Researcher: The target is the bleomycin resistance protein from Flavobacterium: MITAVISKLPMRNRQVTLDFYTQLLGFRELGNAFYPYYLMLERDSHELHFFLHETLNPKENDGQLYLRTTAIDALYNEYLSKNTPIHPNGVLETKAWGQREFSLLDPDHNLLTFGQAI

The starting binder is a nanobody, with both chains numbered sequentially: QVQLVESGGGSVQAGGSLRLSCAASGNIFSRYAMGWFRQGPGKEREGVASIDRGGGNTYYTDSVKGRFTISQDNAKNTIYLQMNSLKPEDTAMYFCAGYREYFGGLVLEEDVAYWGRGTQVTVSS

Backbone model:
């Protein structure tokens, strides 16, 4: 029995990723021990992990994550209030297939798409 | 490695036509969508036209809609920009670009992974 699935995304700089996700996206750091090459984050009882890849070219990064939410308008407004950089082509919009979505890139160009079924 | 090579630039009278080509090396079309940017004298570089991977959707800046057509030949690893009814304000250095297809819409400069060297288009009145 599989009990969880946790995404692992690349990061070039541990502190930069930690600050971005905790200050702008509402995540918190998990764990009591420091791991210099790894980062574990959590929001709303869901984990997201990062591994260090200092030589990553962000413009070639294929890292992507889809995050489902029950309150997408509230989440979008939270991120706007924090000055979270929303990509101009990724602003909140209802798609033709019945999903309300917005998207952003993290510091390493991992794509996060947030969606709610309408 | 990705290399982009533009050709087809030159001088033309207003009302004329030009066709730009951009040959891509490597397997760029498997990972990147393609587009054209331009930079006119004293202006910031702007997106002109974009084409999604596989050629399904095309996007244009308003000032070129109905006059310019972007197209793609996957067998030749080449994209084209057909420019008709050219105006003096279309005078610019034109750049081929490969970018990560995160979103639909006209390509933004911040999304571009690879640039060509550019080809000059000059439209005289």
């Amino acid at each position: 029995m599989i009990t969880a699935v946790i995404s692992k995304l690349p990061m070039r700089n541990r502190q930069v990723t930690l600050d971005f996700y905790t200050q702008l996206l509402g995540f918190r750091e998990l764990g009591n021990a420091f791991y210099p090459y790894y980062l574990m984050l959590e929001r709303d009882s869901h984990e997201l992990h990062f591994f260090l890849h200092e030589t990553l070219n962000p413009k070639e990064n294929d890292g992507q994550l889809y995050l489902r939410t029950t309150a997408i308008d509230a989440l979008y407004n939270e991120y706007l209030s924090k000055n979270t950089p929303i990509h101009p082509n990724g602003v909140l919009e209802t798609k033709a297939w019945g999903q309300r979505e917005f998207s952003l890139l993290d510091p390493d160009h991992n794509l996060l798409t947030f969606g709610q079924a309408i | 490695q990705v290399q982009l090579v533009e050709s087809g630039g030159g001088s033309v009278q207003a009302g004329g036509s030009l066709r730009l080509s951009c040959a891509a090396s490597g397997n760029i079309f498997s990972r990147y969508a393609m587009g054209w940017f331009r930079q006119g004298p004293g202006k910031e570089r702007e997106g002109v036209a974009s084409i999604d991977r596989g050629g399904g959707n095309t996007y244009y800046t308003d000032s070129v809609k109905g006059r310019f057509t972007i197209s793609q030949d996957n067998a030749k690893n080449t994209i084209y920009l057909q420019m008709n009814s050219l105006k003096p304000e279309d005078t610019a250095m034109y750049f081929c670009a490969g970018y990560r297809e995160y979103f639909g819409g006209l390509v933004l400069e911040e999304d571009v992974a690879y640039w060509g060297r550019g080809t000059q288009v000059t439209v005289s009145s």

Modeller: All structures and effects on binding here are presumably reasonable guesses from a computed model, not measurements.

Researcher: What does the mutation E101K, in the binder's CDR3 loop, do?

Modeller: Predicted binding is stronger. The starting design has no reliable placement on the target, whereas this variant settles into one. K101 hydrogen bonds to the backbone of target N61, G63 and H109, and lies against target L111. Lysine's amino group can donate hydrogen bonds to backbone carbonyls, which a charged glutamate cannot, and its positive charge probably suits the nearby acidic E60 and D62 of the target. This variant becomes the parent sequence.

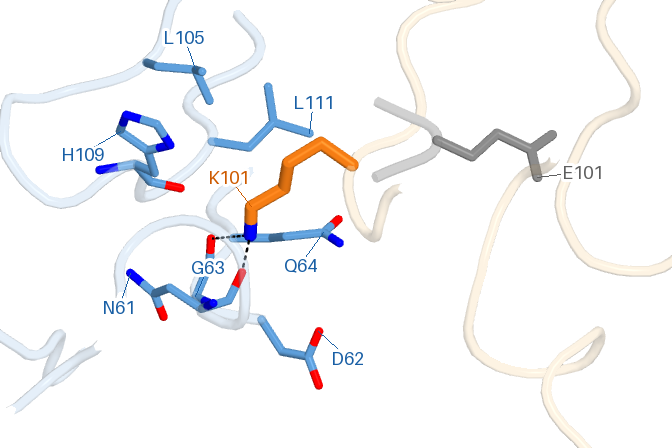
E101K, with the old side chain in gray, the new one in orange and target residues, including N61, G63, H109 and L111, in blue. Only one of the repeated predictions is pictured each time, with dashes for its possible hydrogen bonds; the text goes by what most predictions agree on, which may be fewer bonds.

Researcher: What about F103L together with L106S, both in CDR3?

Modeller: The pair is predicted to be harmful. In the parent sequence, F103 rests on a patch formed by target H87, N89, S103, L105 and L111, while the backbone of binder L106 hydrogen bonds to target N89. The variant has no dependable pose, so there are no new contacts to compare. Both mutations shrink hydrophobic side chains, but this variant cannot tell us which is responsible. Neither is kept.

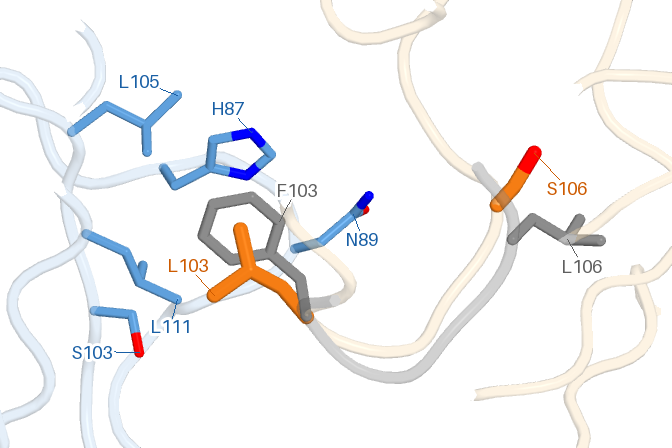
F103L and L106S, shown with target H87, N89, S103, L105 and L111.

Researcher: And F103L paired with Y114K, at the end of CDR3?

Modeller: With that combination, predicted binding is stronger. L103 covers less than the phenylalanine did, keeping target H87 and L111. Y114 lay against target E60 and hydrogen bonded to it; K114 forms a salt bridge with it instead. Binder K101 now leans on target H109 but loses its bond to the G63 backbone, and the backbone of binder V112 lets go of target K59.

The new charge pairing is a plausible source of the gain, though neither mutation is tested alone. Leucine is evidently workable at 103, which casts suspicion on L106S in the previous variant. Both F103L and Y114K enter the parent sequence.

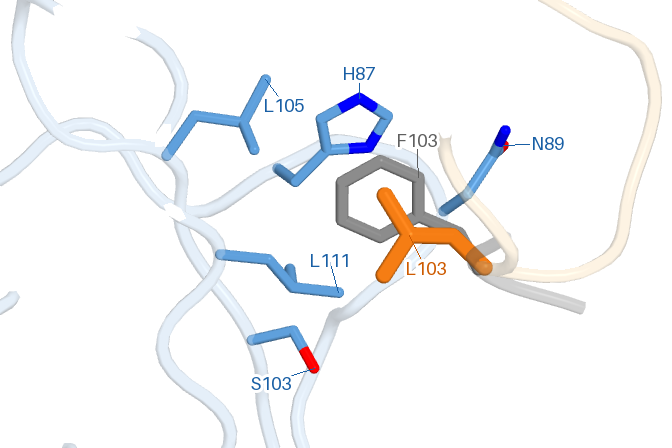
F103L beside target H87, N89, S103, L105 and L111.

Researcher: How does L106V fare on its own?

Modeller: It weakens predicted binding. Valine keeps the backbone hydrogen bond to target N89, but binder K101 loses its bond to the backbone of target H109. A shorter side chain that branches close to the backbone may alter how CDR3 sits, with effects several residues away. The parent sequence keeps L106.

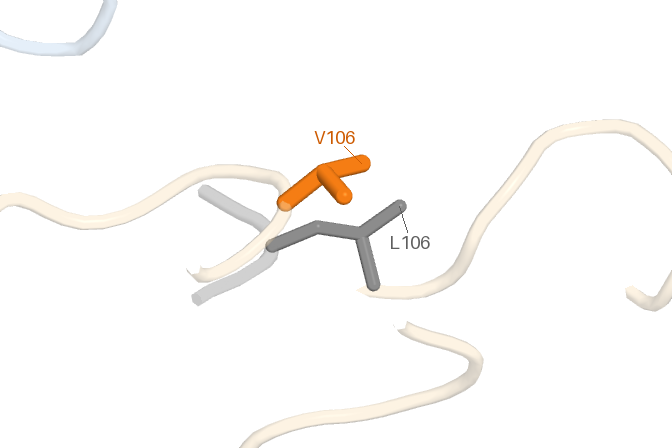
L106V, with no target residue close enough to be drawn.

Researcher: Over in CDR1, what happens with Y32H?

Modeller: That mutation is predicted to be harmful. Y32 both hydrogen bonds to target E60 and lies against it. Histidine preserves the hydrogen bond but not the close fit, and a new salt bridge between binder R31 and target D62 does not make up the difference. The larger tyrosine ring seems to contribute more than a polar tip, so it stays.

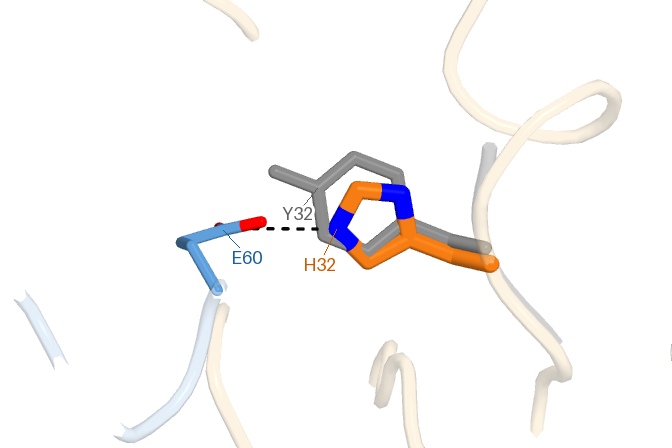
Y32H next to target E60.

Researcher: Back in CDR3, what does G104F do?

Modeller: It is predicted to be harmless, with binding about unchanged. The backbone at 104 hydrogen bonds to target N89 either way, and the phenyl ring adds contact with target K95 and W97. There is apparently room for a large side chain, but touching more of the target brings no clear advantage here. The parent sequence retains glycine.

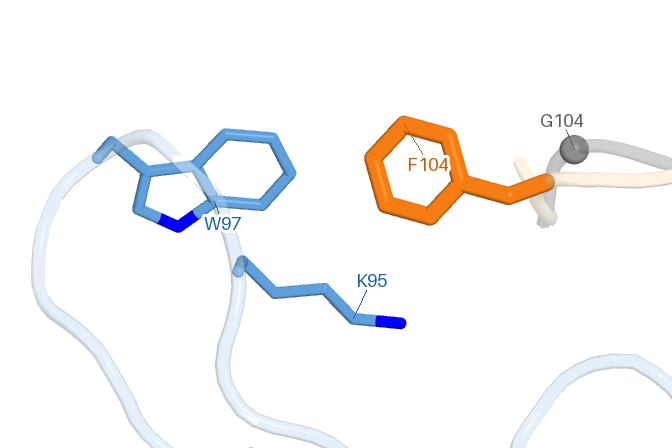
G104F with target K95 and W97.

Researcher: What is the effect of L103H?

Modeller: Predicted binding is weaker. Leucine sits against target H87 and L111, whereas histidine gives up both and only grazes target N89. Binder K101 also comes away from target H109. A polar ring is probably a poor match for a patch that accommodates the nonpolar leucine and phenylalanine. L103 remains.

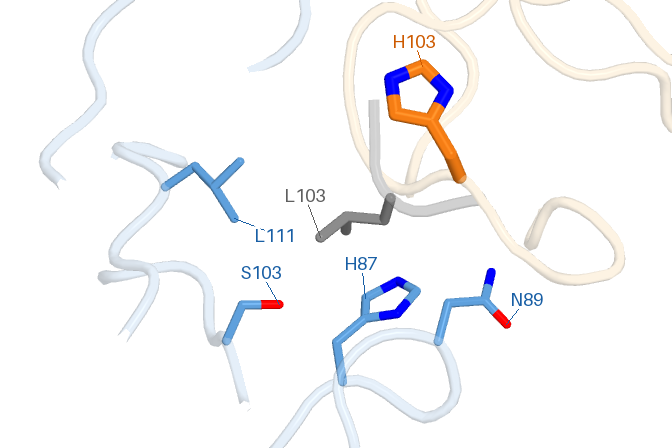
L103H among target H87, N89, S103 and L111.

Researcher: How about Y32R?

Modeller: The model gives weaker binding. An arginine might seem a natural partner for target E60, but R32 makes no lasting contact with the target. The tyrosine's hydrogen bond and ring contact both disappear, as does the salt bridge from binder K114 to E60. Opposite charge is presumably of little use unless the side chain can be positioned to pair. This mutation is dropped.

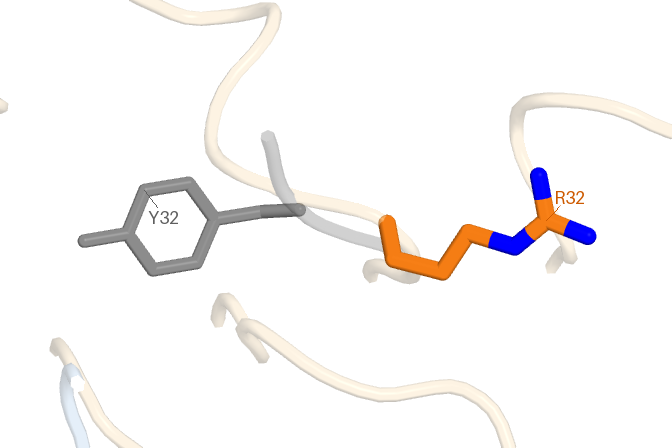
Y32R, with the old binder laid onto the new pose and no target residue near enough to be drawn.

Researcher: And Y32N?

Modeller: Asparagine is predicted to be harmful too. It can form hydrogen bonds, but it holds no stable contact with the target, probably because it is too short to reach E60. Of the residues tried at 32, only tyrosine both bonds to that glutamate and rests against it, and the parent sequence keeps it.

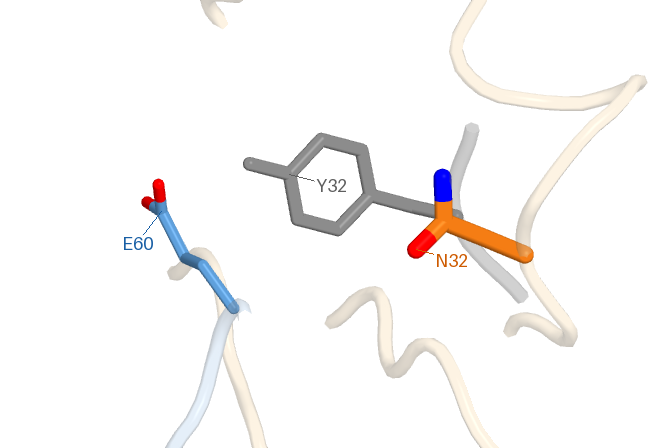
Y32N and target E60.

Researcher: What comes of L108F, in CDR3?

Modeller: For this variant, predicted binding is weaker. L108 lies on target H87 and P88, and phenylalanine extends that contact to N89. Meanwhile, binder K101 loses its contact with target L105 and its hydrogen bond to the H109 backbone. The bulkier ring may shift the loop, gaining a little surface at the expense of the lysine's fit. L108 is retained.

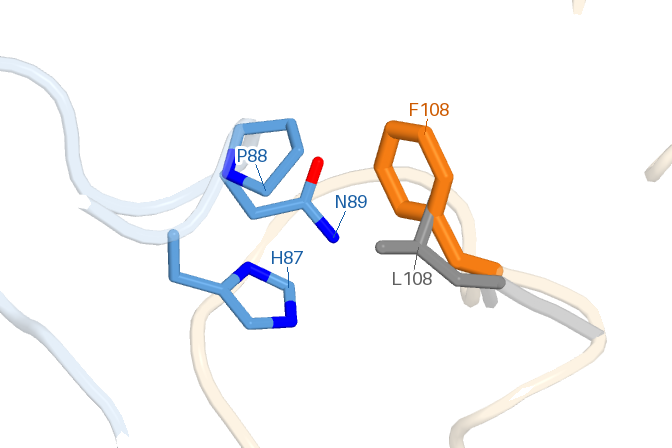
L108F against target H87, P88 and N89.

Researcher: What about E110Y, a little further along the loop?

Modeller: That is predicted to be harmful. E110 only brushes target K59 and H109, while Y110 makes a backbone hydrogen bond to K59, so the contacts do not explain the decline. Losing a negative charge near that lysine is one possibility. The parent sequence is unchanged.

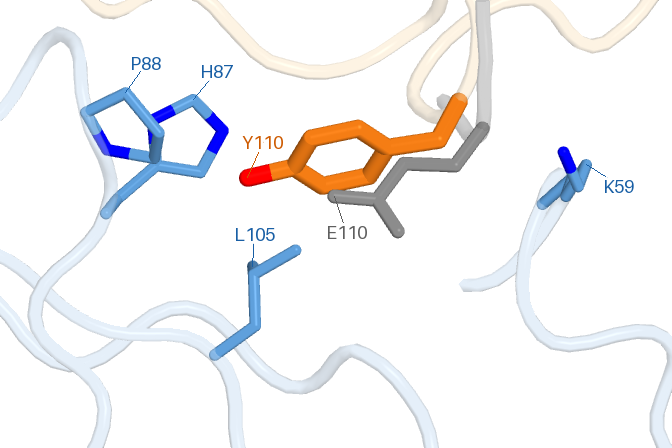
E110Y with target K59, H87, P88 and L105.

Researcher: What happens when L103S is combined with D111Y?

Modeller: Predicted binding is much weaker. In the parent sequence, L103 sits on target H87 and L111, and binder D111 hydrogen bonds to the same histidine. With both replaced, the model finds no convincing placement for the binder. Serine removes nonpolar surface and tyrosine puts a large ring in place of a small acid, so the pair may undermine the hold on H87 from two sides. Their separate shares are unknown, and neither is kept.

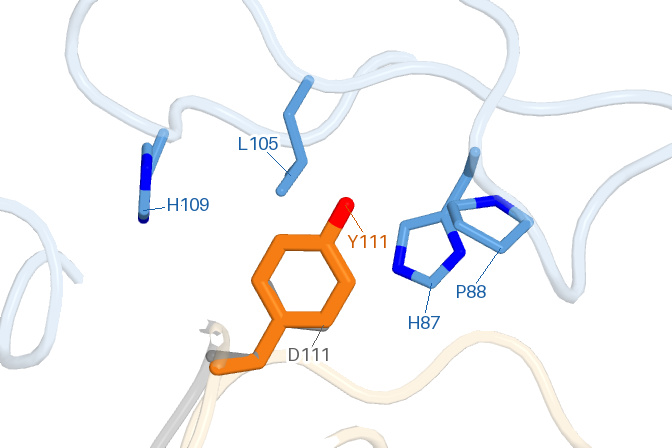
D111Y near target H87, P88, L105 and H109.

Researcher: How does Y99R, near the start of CDR3, turn out?

Modeller: Predicted binding is much stronger. Y99 has no persistent contact with the target, and R99 makes only a glancing one with target N89. Elsewhere, binder K101 gains a hydrogen bond to the backbone of target P58. These small changes hardly account for so large an effect. Arginine may favor a loop shape that seats K101 better, or add useful positive charge opposite an acidic stretch of the target, but both ideas are inferences. Y99R joins the parent sequence.

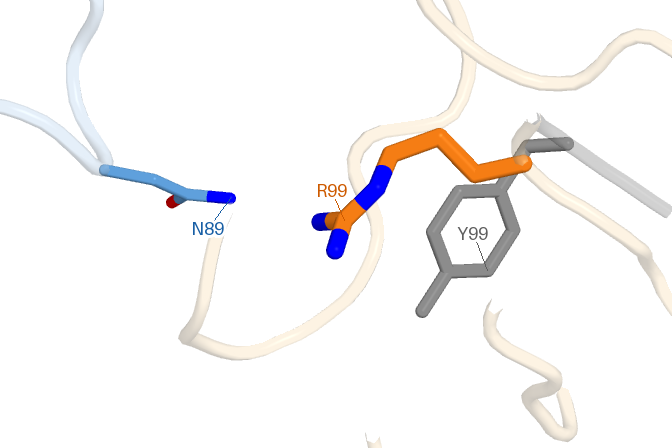
Y99R and target N89.

Researcher: What if that position then changes again, with R99N?

Modeller: The mutation is predicted to be harmful. Asparagine loses the light touch on target N89 and has no regular contact of its own, although binder R100 picks up a hydrogen bond to the backbone of target E60. Since both tyrosine and asparagine do less well, arginine's charge or reach probably matters more than polarity alone. R99 stays.

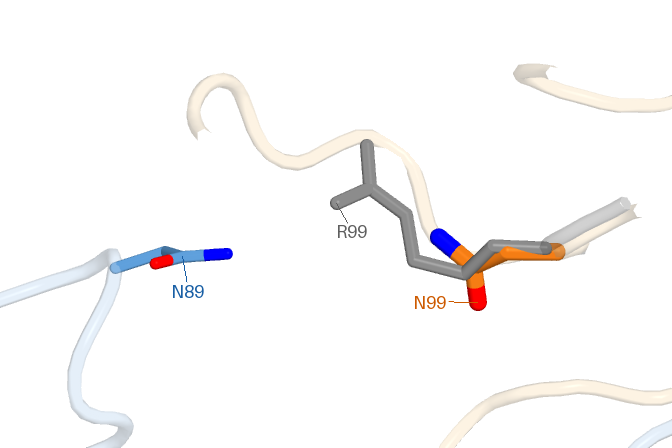
R99N beside target N89.

Researcher: What does G104S do?

Modeller: Predicted binding is essentially unchanged. Serine makes the same backbone hydrogen bond to target N89 as glycine. Together with the phenylalanine variant, this suggests that position 104 works through its main chain and is fairly indifferent to side chain size. The parent sequence carries on with glycine.

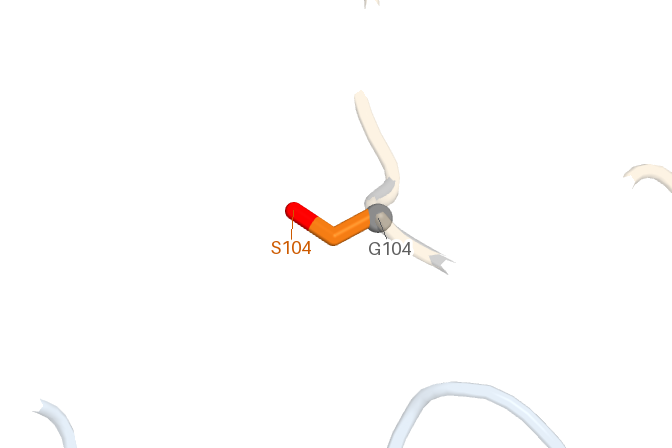
G104S, with no target residue within drawing distance.

Researcher: And L106R?

Modeller: It is predicted to be very harmful. The backbone hydrogen bond to target N89 survives, so the contacts leave the loss unexplained. Valine and arginine both keep that bond and both fare worse, and the variant containing serine loses its pose. Leucine's size and hydrophobicity may support the shape of CDR3 itself. Added positive charge is clearly not favored everywhere, and L106 is kept.

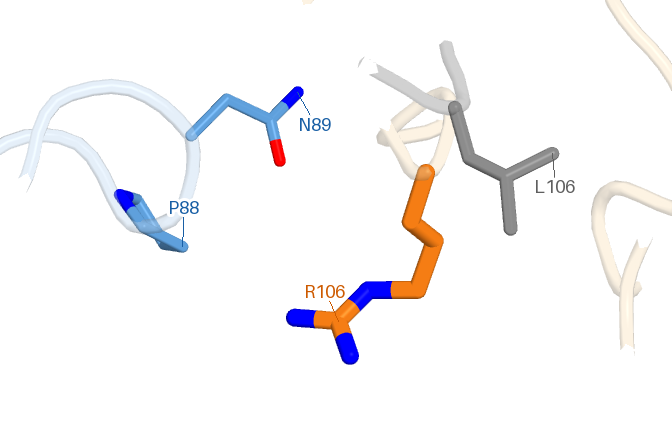
L106R near target P88 and N89.

Researcher: What is the outcome of L103A?

Modeller: Here predicted binding is much weaker. Alanine loses leucine's contacts with target H87 and L111 and finds no others. Binder K101 also loses its hydrogen bond to the backbone of target P58 and its contact with L105 and H109. A methyl group is nonpolar but seems too small for this patch, and filling the patch may be what holds the nearby lysine in place. L103 stays.

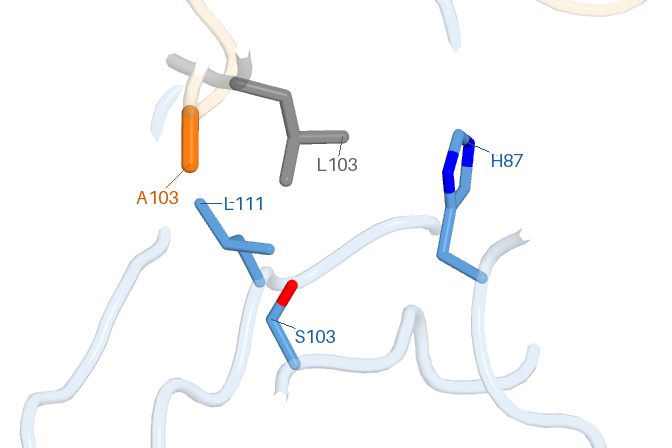
L103A with target H87, S103 and L111.

Researcher: Which design comes out best overall?

Modeller: The one carrying E101K, F103L, Y114K and Y99R. It has a confidently modelled interface, and its predicted binding is much stronger than that of the starting design.

Its sequence is: QVQLVESGGGSVQAGGSLRLSCAASGNIFSRYAMGWFRQGPGKEREGVASIDRGGGNTYYTDSVKGRFTISQDNAKNTIYLQMNSLKPEDTAMYFCAGRRKYLGGLVLEEDVAKWGRGTQVTVSS

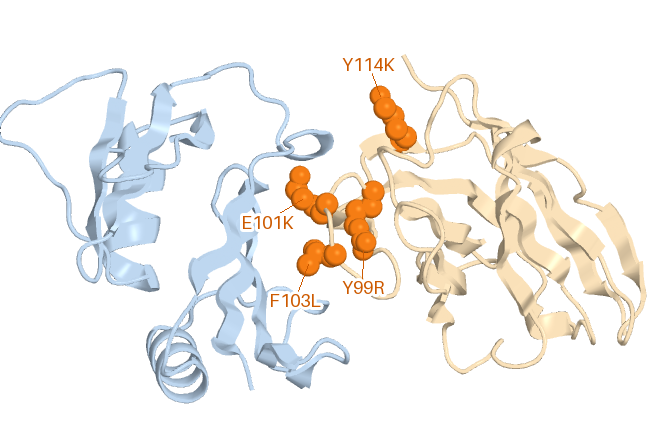
The whole final complex, with the target in pale blue, the binder in pale orange and the side chains that differ from the start as orange spheres.

Researcher: So what does this target want from a binder?

Modeller: The predictions favor positive residues facing the target's acidic E60 and D62. Binder R100 forms salt bridges with both, K114 pairs with E60, and A113 rests on K59 and E60. They also favor tyrosine at 32 against E60, and lysine at 101 to bond with the backbone of target P58 and N61 while lying on L105 and H109. Arginine is preferred at 99 despite little direct contact.

Around target H87, P88, N89 and L111, the predictions favor leucines at binder positions 103, 106 and 108. Binder D111 hydrogen bonds to H87, and the backbone at 104 and 106 bonds to N89, with 104 accepting small or large side chains.

They argue against glutamate at 101, small or polar residues at 103, a bulky ring at 108 or 110, and the replacements tried for Y32 and L106. An extra contact is no guarantee of stronger predicted binding, especially when it comes with a poorer fit for K101.